Researcher: The target is UDP-N-acetylmuramoylalanyl-D-glutamyl-2,6-diaminopimelate--D-alanyl-D-alanine ligase from Lactobacillales, possibly just one domain: MKLTIHEVAQVVGAKNDVSIFEDTQLEKAEFDSRLIATGDLFVPLKGARDGHDFIETAFENGATATLSEKEIANHPYILVDDVLAAFQSLASYYLEKMDVDVFAVTGSNGKTTTKDMLAHLLSTTYKTYKTQGNYNNEIGLPYTVLHMPEGTEKLVLEMGQDHLGDIHLLSELAHPKQPS

The starting minibinder is: MEIYTIYIWIDSKGELKVKVEEGEIGKEKNKDFLRIYIIHPNDILKDELRKIIKVITREIEKKLKRKK

The predicted pose of the binder on its target:
């Protein structure tokens, strides 16, 4: 995603002073500490367990920085009130920065088939990226956006009908915040 | 125009119908067969949009015929 620590901090409205950290370029935003590689931003989300419990593991695996709802000793961090909200805001910013046309598919039937067919059609003319696997929830949408290859022209998203976070993310994408 | 919405549904006669609207996300009054939001269509031409709709509609019609 080629964003720096200070850029991410500005986008998500960091509560701490990030100028004390080197403004290192981040590779991927990753919420699974087992998938963290050198240079990644760790995104500690709440699930069956609190992702904050895995921050040290993420740094052991090579994370450069983490989002956090807590103060962190001895590691670069970006303090926020709500990590999921910050993750979604970062995805919205990245999507606008990439200047990509978005095709979001929802409905009661045939979402995955239609997403795959639409991505195939677009890929004959455009550099196209689509929702991978079952990444179609309020975490999967921002994840897909932030993992989009550089130079992608068309993005095809699969969405769950009943996921309020998906509706919120789409609304932000339709009416992006203007930088001031 | 920031958003196009493509509604695809099957009417009471079993016929496939398509409607394209311009407007905002979040007005999901009909949970029909399929809905596609197109957001920030920077340089998408209306002819390309028509082509996409035509191909999607054709593929859905093929699947409906296979059920008979």
């Amino acid at each position: 995603m080629k964003l720096t620590i200070h850029e991410v901090a500005q986008v998500v409205g960091a509560k701490n002073d990030v100028s004390i950290f080197e403004d290192t370029q981040l590779e991927k935003a990753e919420f699974d500490s087992r998938l963290i590689a050198t240079g990644d931003l760790f995104v500690p989300l709440k699930g069956a367990r609190d992702g904050h419990d895995f921050i040290e593991t993420a740094f052991e695996n090579g994370a450069t920085a983490t989002l956090s709802e807590k103060e962190i000793a001895n590691h670069p961090y970006i303090l926020v009130d709500d990590v999921l909200a910050a993750f979604q805001s970062l995805a919205s910013y990245y999507l606008e920065k990439m200047d990509v046309d978005v095709f979001a598919v929802t409905g009661s039937n045939g979402k995955t088939t239609t997403k795959d067919m639409l991505a195939h059609l677009l890929s004959t003319t455009y550099k196209t990226y689509k929702t991978q696997g079952n990444y179609n929830n309020e975490i999967g949408l921002p994840y897909t956006v932030l993992h989009m290859p550089e130079g992608t022209e068309k993005l095809v998203l699969e969405m769950g009908q009943d996921h309020l976070g998906d509706i919120h993310l789409l609304s932000e994408l339709a009416h992006p915040k203007q930088p001031s | 125009m920031e958003i196009y919405t493509i509604y695809i549904w099957i009417d009471s006669k079993g016929e496939l119908k398509v409607k394209v609207e311009e407007g905002e996300i979040g007005k999901e009054k009909n949970k029909d067969f399929l809905r596609i939001y197109i957001i920030h269509p920077n340089d998408i031409l209306k002819d390309e949009l028509r082509k996409i709709i035509k191909v999607i509609t054709r593929e859905i019609e093929k699947k409906l015929k296979r059920k008979k």

Modeller: All structures and outcomes here are computed, not measured by experiment.

Researcher: Does arginine in place of the binder's Asp43 hurt binding?

Modeller: No, it is predicted to help. Asp43, in a loop, has no steady contact, whereas arginine forms a salt bridge with target Asp99. Turning a like charge into an opposite one probably explains the gain. This becomes the best design so far.

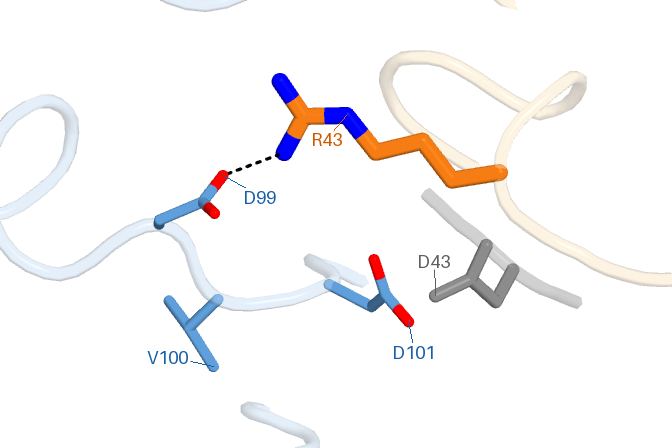
Arginine (orange) in place of Asp43 (gray), with target Asp99, Val100 and Asp101 (blue). Each close-up shows one of several predicted models, with close polar atoms joined by dashes; the text counts only contacts that most of the models share.

Researcher: Does isoleucine in place of Lys31 improve binding?

Modeller: No, predicted binding worsens. The backbone of Lys31 hydrogen-bonds to target Gln161, while isoleucine makes no lasting contact, perhaps because the loop shifts. Lysine stays.

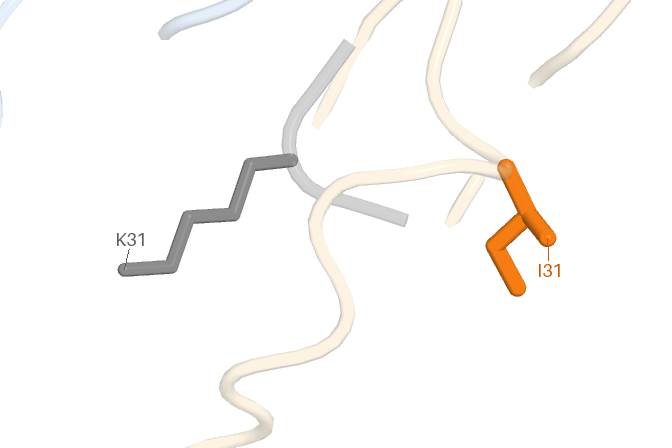
Isoleucine in place of Lys31, with the old binder overlaid on the new pose.

Researcher: Is binding lost with leucine in place of Ile38?

Modeller: Yes, modelled binding declines sharply. Both side chains, on the binder's third strand, rest against target Phe103, but neighbouring Ile39 loses target Leu173. Isoleucine's branching near the backbone favors strands and may hold this one in position.

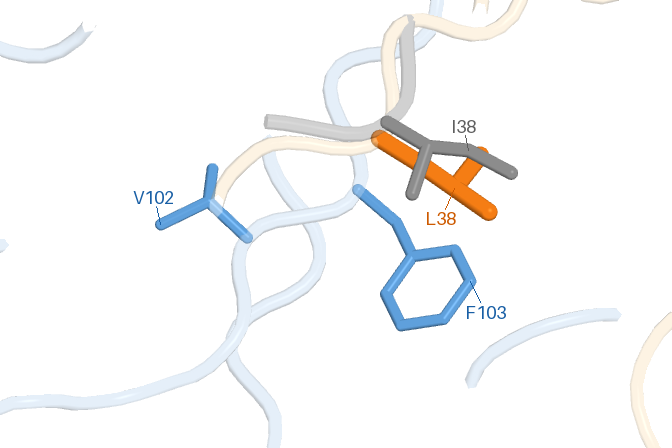
Leucine in place of Ile38, with target Val102 and Phe103.

Researcher: Would phenylalanine in place of Tyr37 leave binding unaffected?

Modeller: No, it is expected to drop steeply. This strand residue keeps its backbone bond to target Ala104 and its packing with Ala104 and Thr106, but loses target Met159. The hydroxyl seems to matter, though the contacts hardly explain so large a fall.

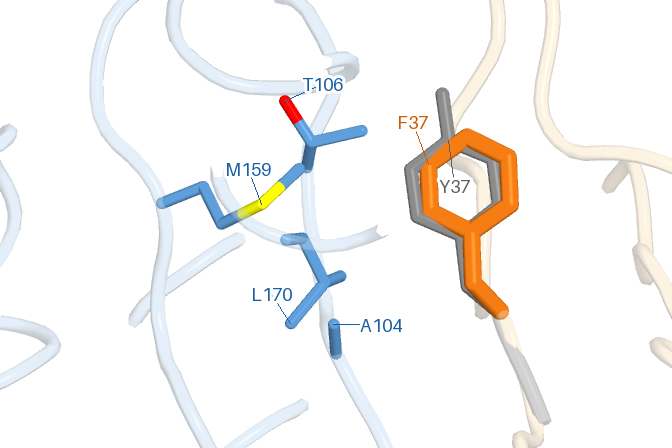
Phenylalanine in place of Tyr37, with target Ala104, Thr106, Met159 and Leu170.

Researcher: Does the variant with asparagine in place of Glu48 lose affinity?

Modeller: Yes, much predicted affinity is lost. Glu48, on the binder's helix, hydrogen-bonds to target Tyr126 and lies against it. The shorter, neutral asparagine only grazes that ring, probably lacking the reach. Binder Arg43 also loses its salt bridge.

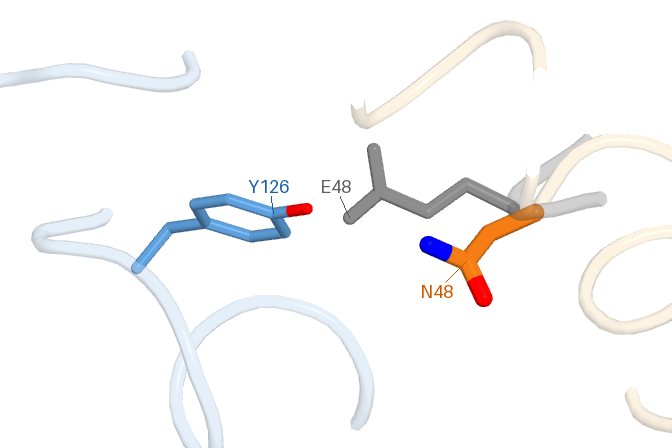
Asparagine in place of Glu48, with target Tyr126.

Researcher: Does serine in place of Leu34 hurt binding?

Modeller: Yes, badly, in the prediction. Leu34, on the third strand, packs against target Thr114. Serine keeps that contact and adds a hydrogen bond, but binder Ile3, Ile25 and Ile39 each lose a hydrophobic contact. A polar bond apparently cannot replace nonpolar bulk here.

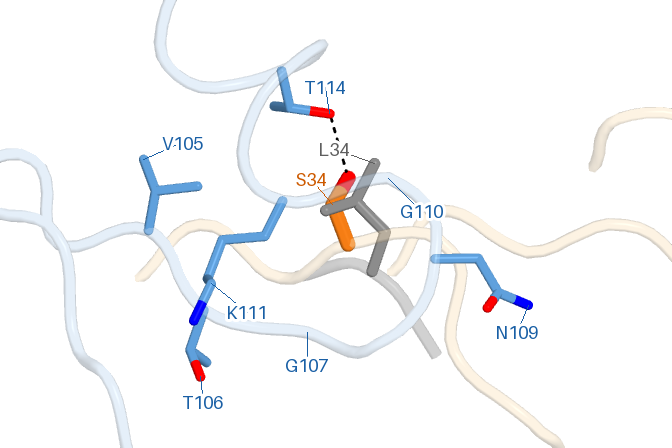
Serine in place of Leu34, with target residues including Gly110, Lys111 and Thr114.

Researcher: Does binding improve with lysine in place of Ile3, phenylalanine in place of Arg43 and tyrosine in place of Ile52?

Modeller: No, computed binding is far worse. Lys3 still touches target Ala174, and Tyr52, on the helix, adds target Leu122 to its Leu121 contact, but Phe43 gives up the salt bridge. Lost charge pairing or crowding could be responsible; no mutation can be singled out.

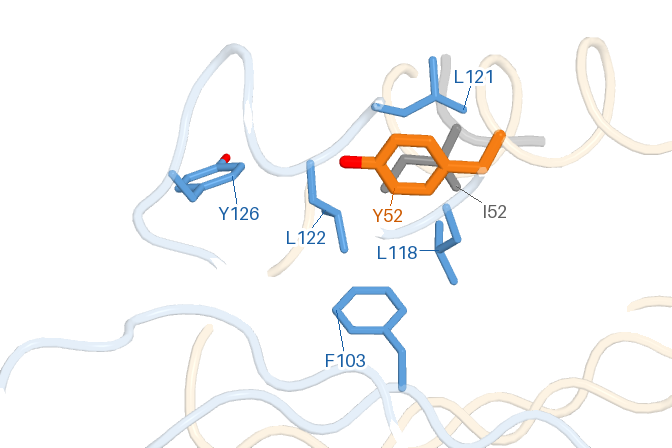
Tyrosine in place of Ile52, with target Phe103, Leu118, Leu121, Leu122 and Tyr126.

Researcher: Is binding lost with valine in place of Asp32?

Modeller: Yes, the predicted decline is large. Asp32, in the loop before the third strand, bonds to target Ser108 through both backbone and side chain. Valine has no polar side chain and scarcely reaches Ser108, which likely loosens this end of the strand.

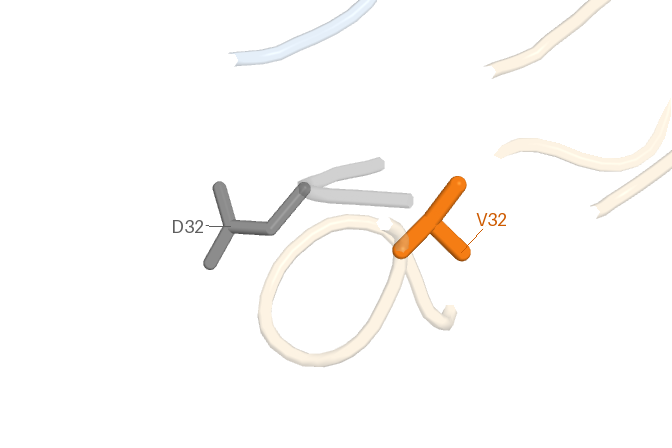
Valine in place of Asp32, with the old binder overlaid on the new pose.

Researcher: Would arginine in place of Leu34, isoleucine in place of Arg35 and phenylalanine in place of Tyr37 leave binding unaffected?

Modeller: No, predicted binding falls steeply. The original strand residues contact target Thr114, Thr106 and Ala104, respectively. The variant cannot be placed reliably, so its contacts are unknown. Phe37 is already costly alone, but the others may contribute.

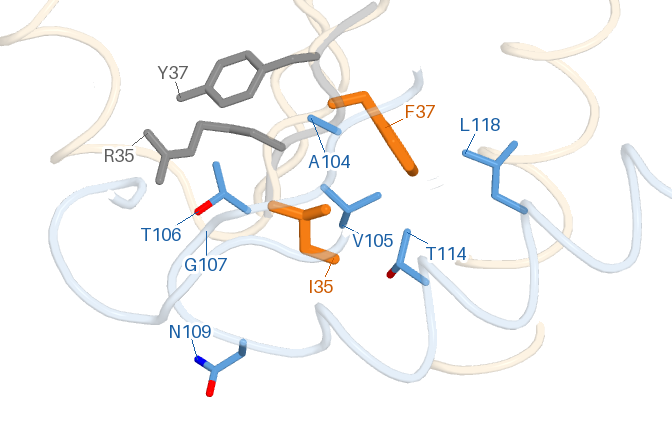
Phenylalanine in place of Tyr37 and isoleucine in place of Arg35, with target residues including Ala104 and Thr106.

Researcher: Does the variant with lysine in place of Glu2, glycine in place of Lys31 and arginine in place of Ile39 lose affinity?

Modeller: Yes, a great deal, by prediction. Position 2 lets go of target Ala174 and His175, and position 31 of target Gln161. Arg39 keeps the backbone bond to target Val102 but trades Leu173 and Ala174 for Leu95 and the Val100 backbone. Abandoning that hydrophobic patch may contribute.

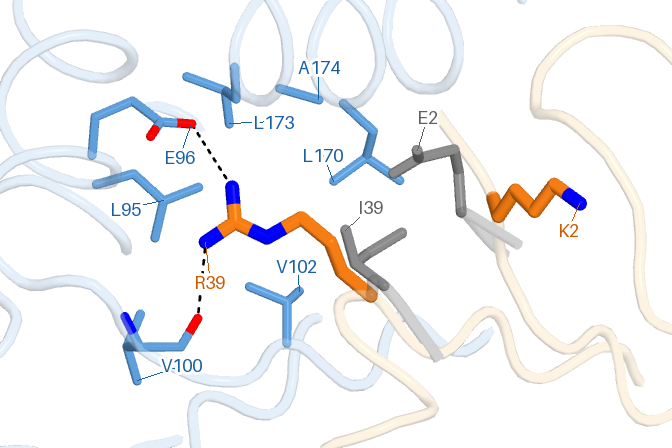
Arginine in place of Ile39 and lysine in place of Glu2, with target residues including Val102, Leu173 and Ala174.

Researcher: Do valine in place of Leu34, threonine in place of His40 and arginine in place of Pro41 hurt binding?

Modeller: No, together they are predicted to help. Val34 keeps nonpolar contact with target Thr114. His40 bonds to the target backbone at Leu173 and Ala174, whereas Thr40 bonds to target Asp101. Pro41 has no steady partner, but Arg41 bonds to the backbone of target Glu96. These polar groups plausibly suit this acidic stretch, although Arg43 loses its salt bridge. All three carry forward into the best design so far.

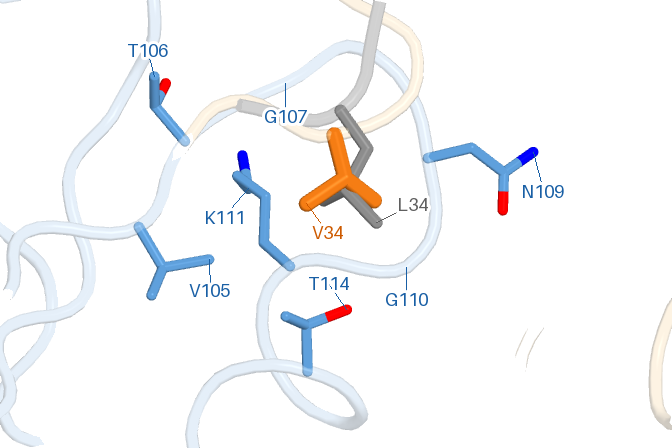
Valine in place of Leu34, with target residues including Gly110, Lys111 and Thr114.

Researcher: Does alanine in place of Val55 improve binding?

Modeller: No, it is roughly neutral in the model. Either side chain touches target Leu121 from the helix, so the extra bulk seems dispensable. Valine stays.

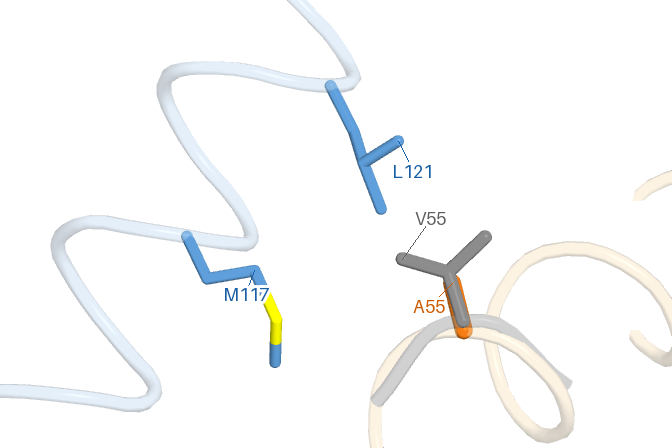
Alanine in place of Val55, with target Met117 and Leu121.

Researcher: Is binding lost with valine in place of Asp32, isoleucine in place of Arg35 and arginine in place of Ile39?

Modeller: Yes, predicted binding declines. Val32 loses hydrogen bonds to target Ser108 and Gln161, while Ile35 preserves the contacts with target Thr106. Arg39 gains a salt bridge to target Glu96 but leaves Leu170, Leu173 and Ala174, and binder Arg41 loses its Glu96 bond. The bridge apparently cannot cover these losses.

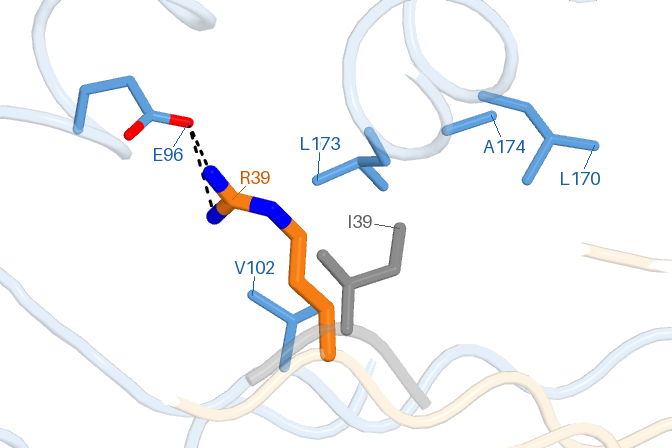
Arginine in place of Ile39, with target Glu96, Val102, Leu170, Leu173 and Ala174.

Researcher: Would glutamine in place of Ile60 leave binding unaffected?

Modeller: No, it is expected to drop. Ile60, on the helix, has no steady target contact. Glutamine hydrogen-bonds to target Thr114, but binder Asp32 loses Gln161. Isoleucine may support the binder's own fold, though the contacts don't settle that.

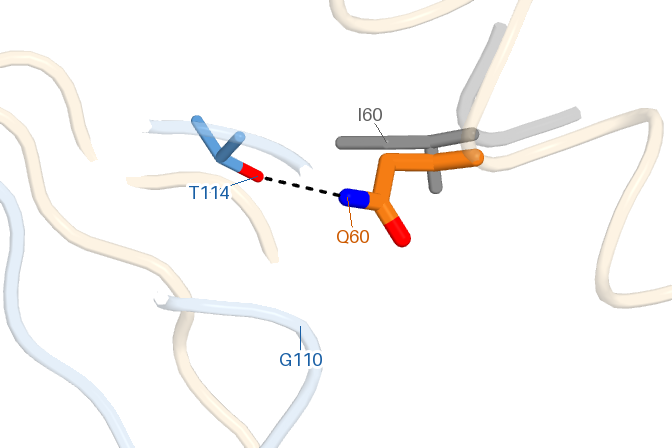
Glutamine in place of Ile60, with target Gly110 and Thr114.

Researcher: Does the variant with valine in place of Arg41 lose affinity?

Modeller: Yes, modelled affinity is lost. Valine touches target Asp99 and bonds to Asp101 through its backbone, but the bond to target Glu96 disappears. That suggests the long, positive arginine earns its place in this loop.

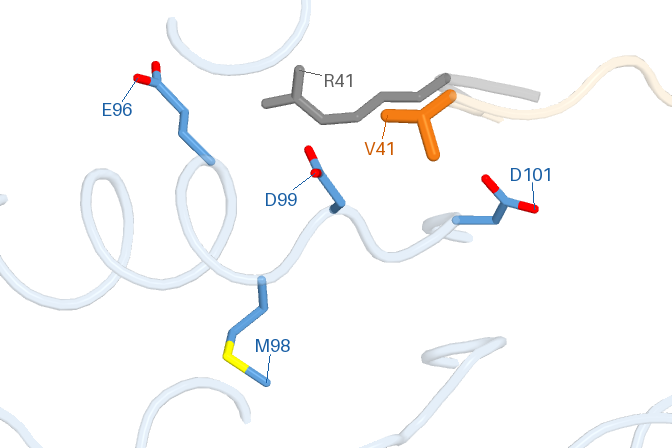
Valine in place of Arg41, with target Glu96, Met98, Asp99 and Asp101.

Researcher: Do serine in place of Val34, methionine in place of Ile38 and serine in place of Thr40 hurt binding?

Modeller: Yes, they are predicted to hurt. Ser34 adds a hydrogen bond to target Thr114, Met38 still meets target Phe103, and Ser40 keeps target Asp101, but binder Asp32 loses Gln161 and binder Ile56 loses Thr114. All three mutations remove branched, strand-favoring side chains, a possible shared cause.

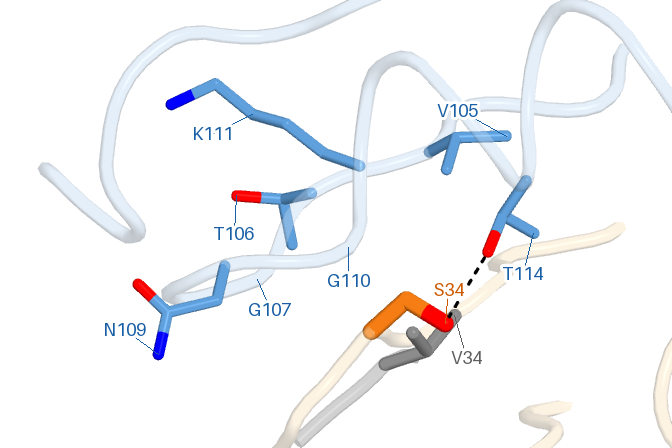
Serine in place of Val34, with target residues including Gly110 and Thr114.

Researcher: Does binding improve with leucine in place of Met1, aspartate in place of Glu24 and tryptophan in place of Ile25?

Modeller: No, computed binding worsens. Positions 1 and 24 only brush the target before and after. Trp25, in a loop, adds target Ala174 to its Leu170 and Ser171 contacts, but binder Ile39 loses Ala174 and binder Tyr37 loses its packing with target Ala104. The large ring may crowd the strand, though it isn't tested alone.

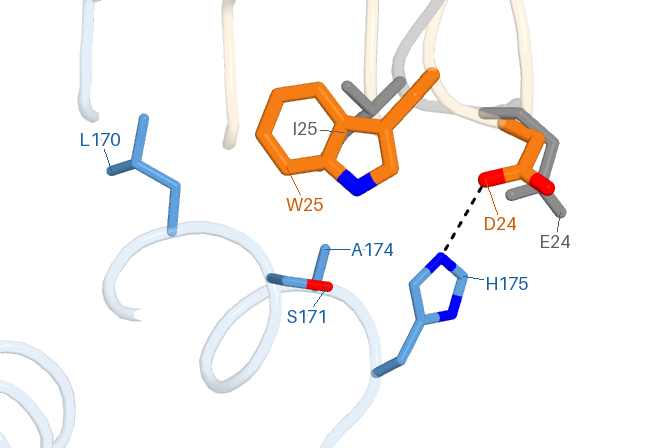
Tryptophan in place of Ile25 and aspartate in place of Glu24, with target Leu170, Ser171, Ala174 and His175.

Researcher: Which design is best overall?

Modeller: The one carrying Val34, Thr40, Arg41 and Arg43. It is predicted to bind far better than the start, with a confidently modelled interface: MEIYTIYIWIDSKGELKVKVEEGEIGKEKNKDFVRIYIITRNRILKDELRKIIKVITREIEKKLKRKK

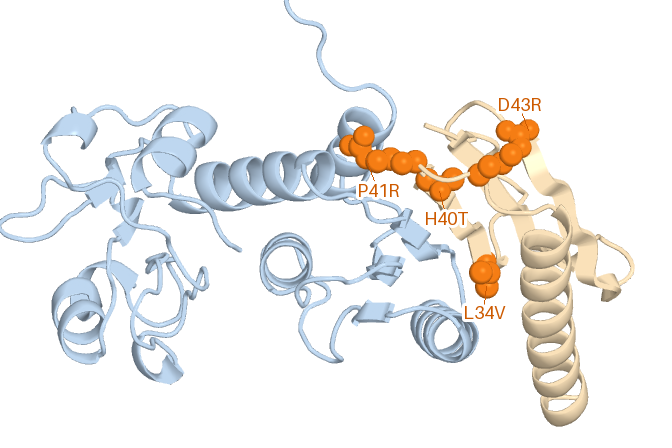
The final complex, with the target pale blue, the binder pale orange and changed side chains as orange spheres.

Researcher: What does this target want from a binder?

Modeller: The predictions favor a strand, binder residues 32 to 39, pairing backbone to backbone with the target from Val102 to Asn109. It does best with aspartate at 32 by target Ser108, a nonpolar residue at 34 against Thr114, tyrosine at 37 over Ala104, isoleucine at 38 on Phe103, and isoleucine at 39 against Leu170, Leu173 and Ala174.

Beside the target's acidic stretch from Glu96 to Asp101, they favor arginines at binder positions 41 and 43, with a hydroxyl-bearing residue at 40. The binder's helix needs Glu48 to reach target Tyr126 and offers nonpolar side chains to Leu118 and Leu121, though position 55 can be small.

They disfavor serine at binder position 34, glutamine at 60, isoleucine at 31, and even the conservative phenylalanine at 37 or leucine at 38. Arginine at 39 and bulky rings at 25 or 52 are suspect, but appear only in combinations. An added hydrogen bond or salt bridge is not predicted to pay when existing contacts are lost with it.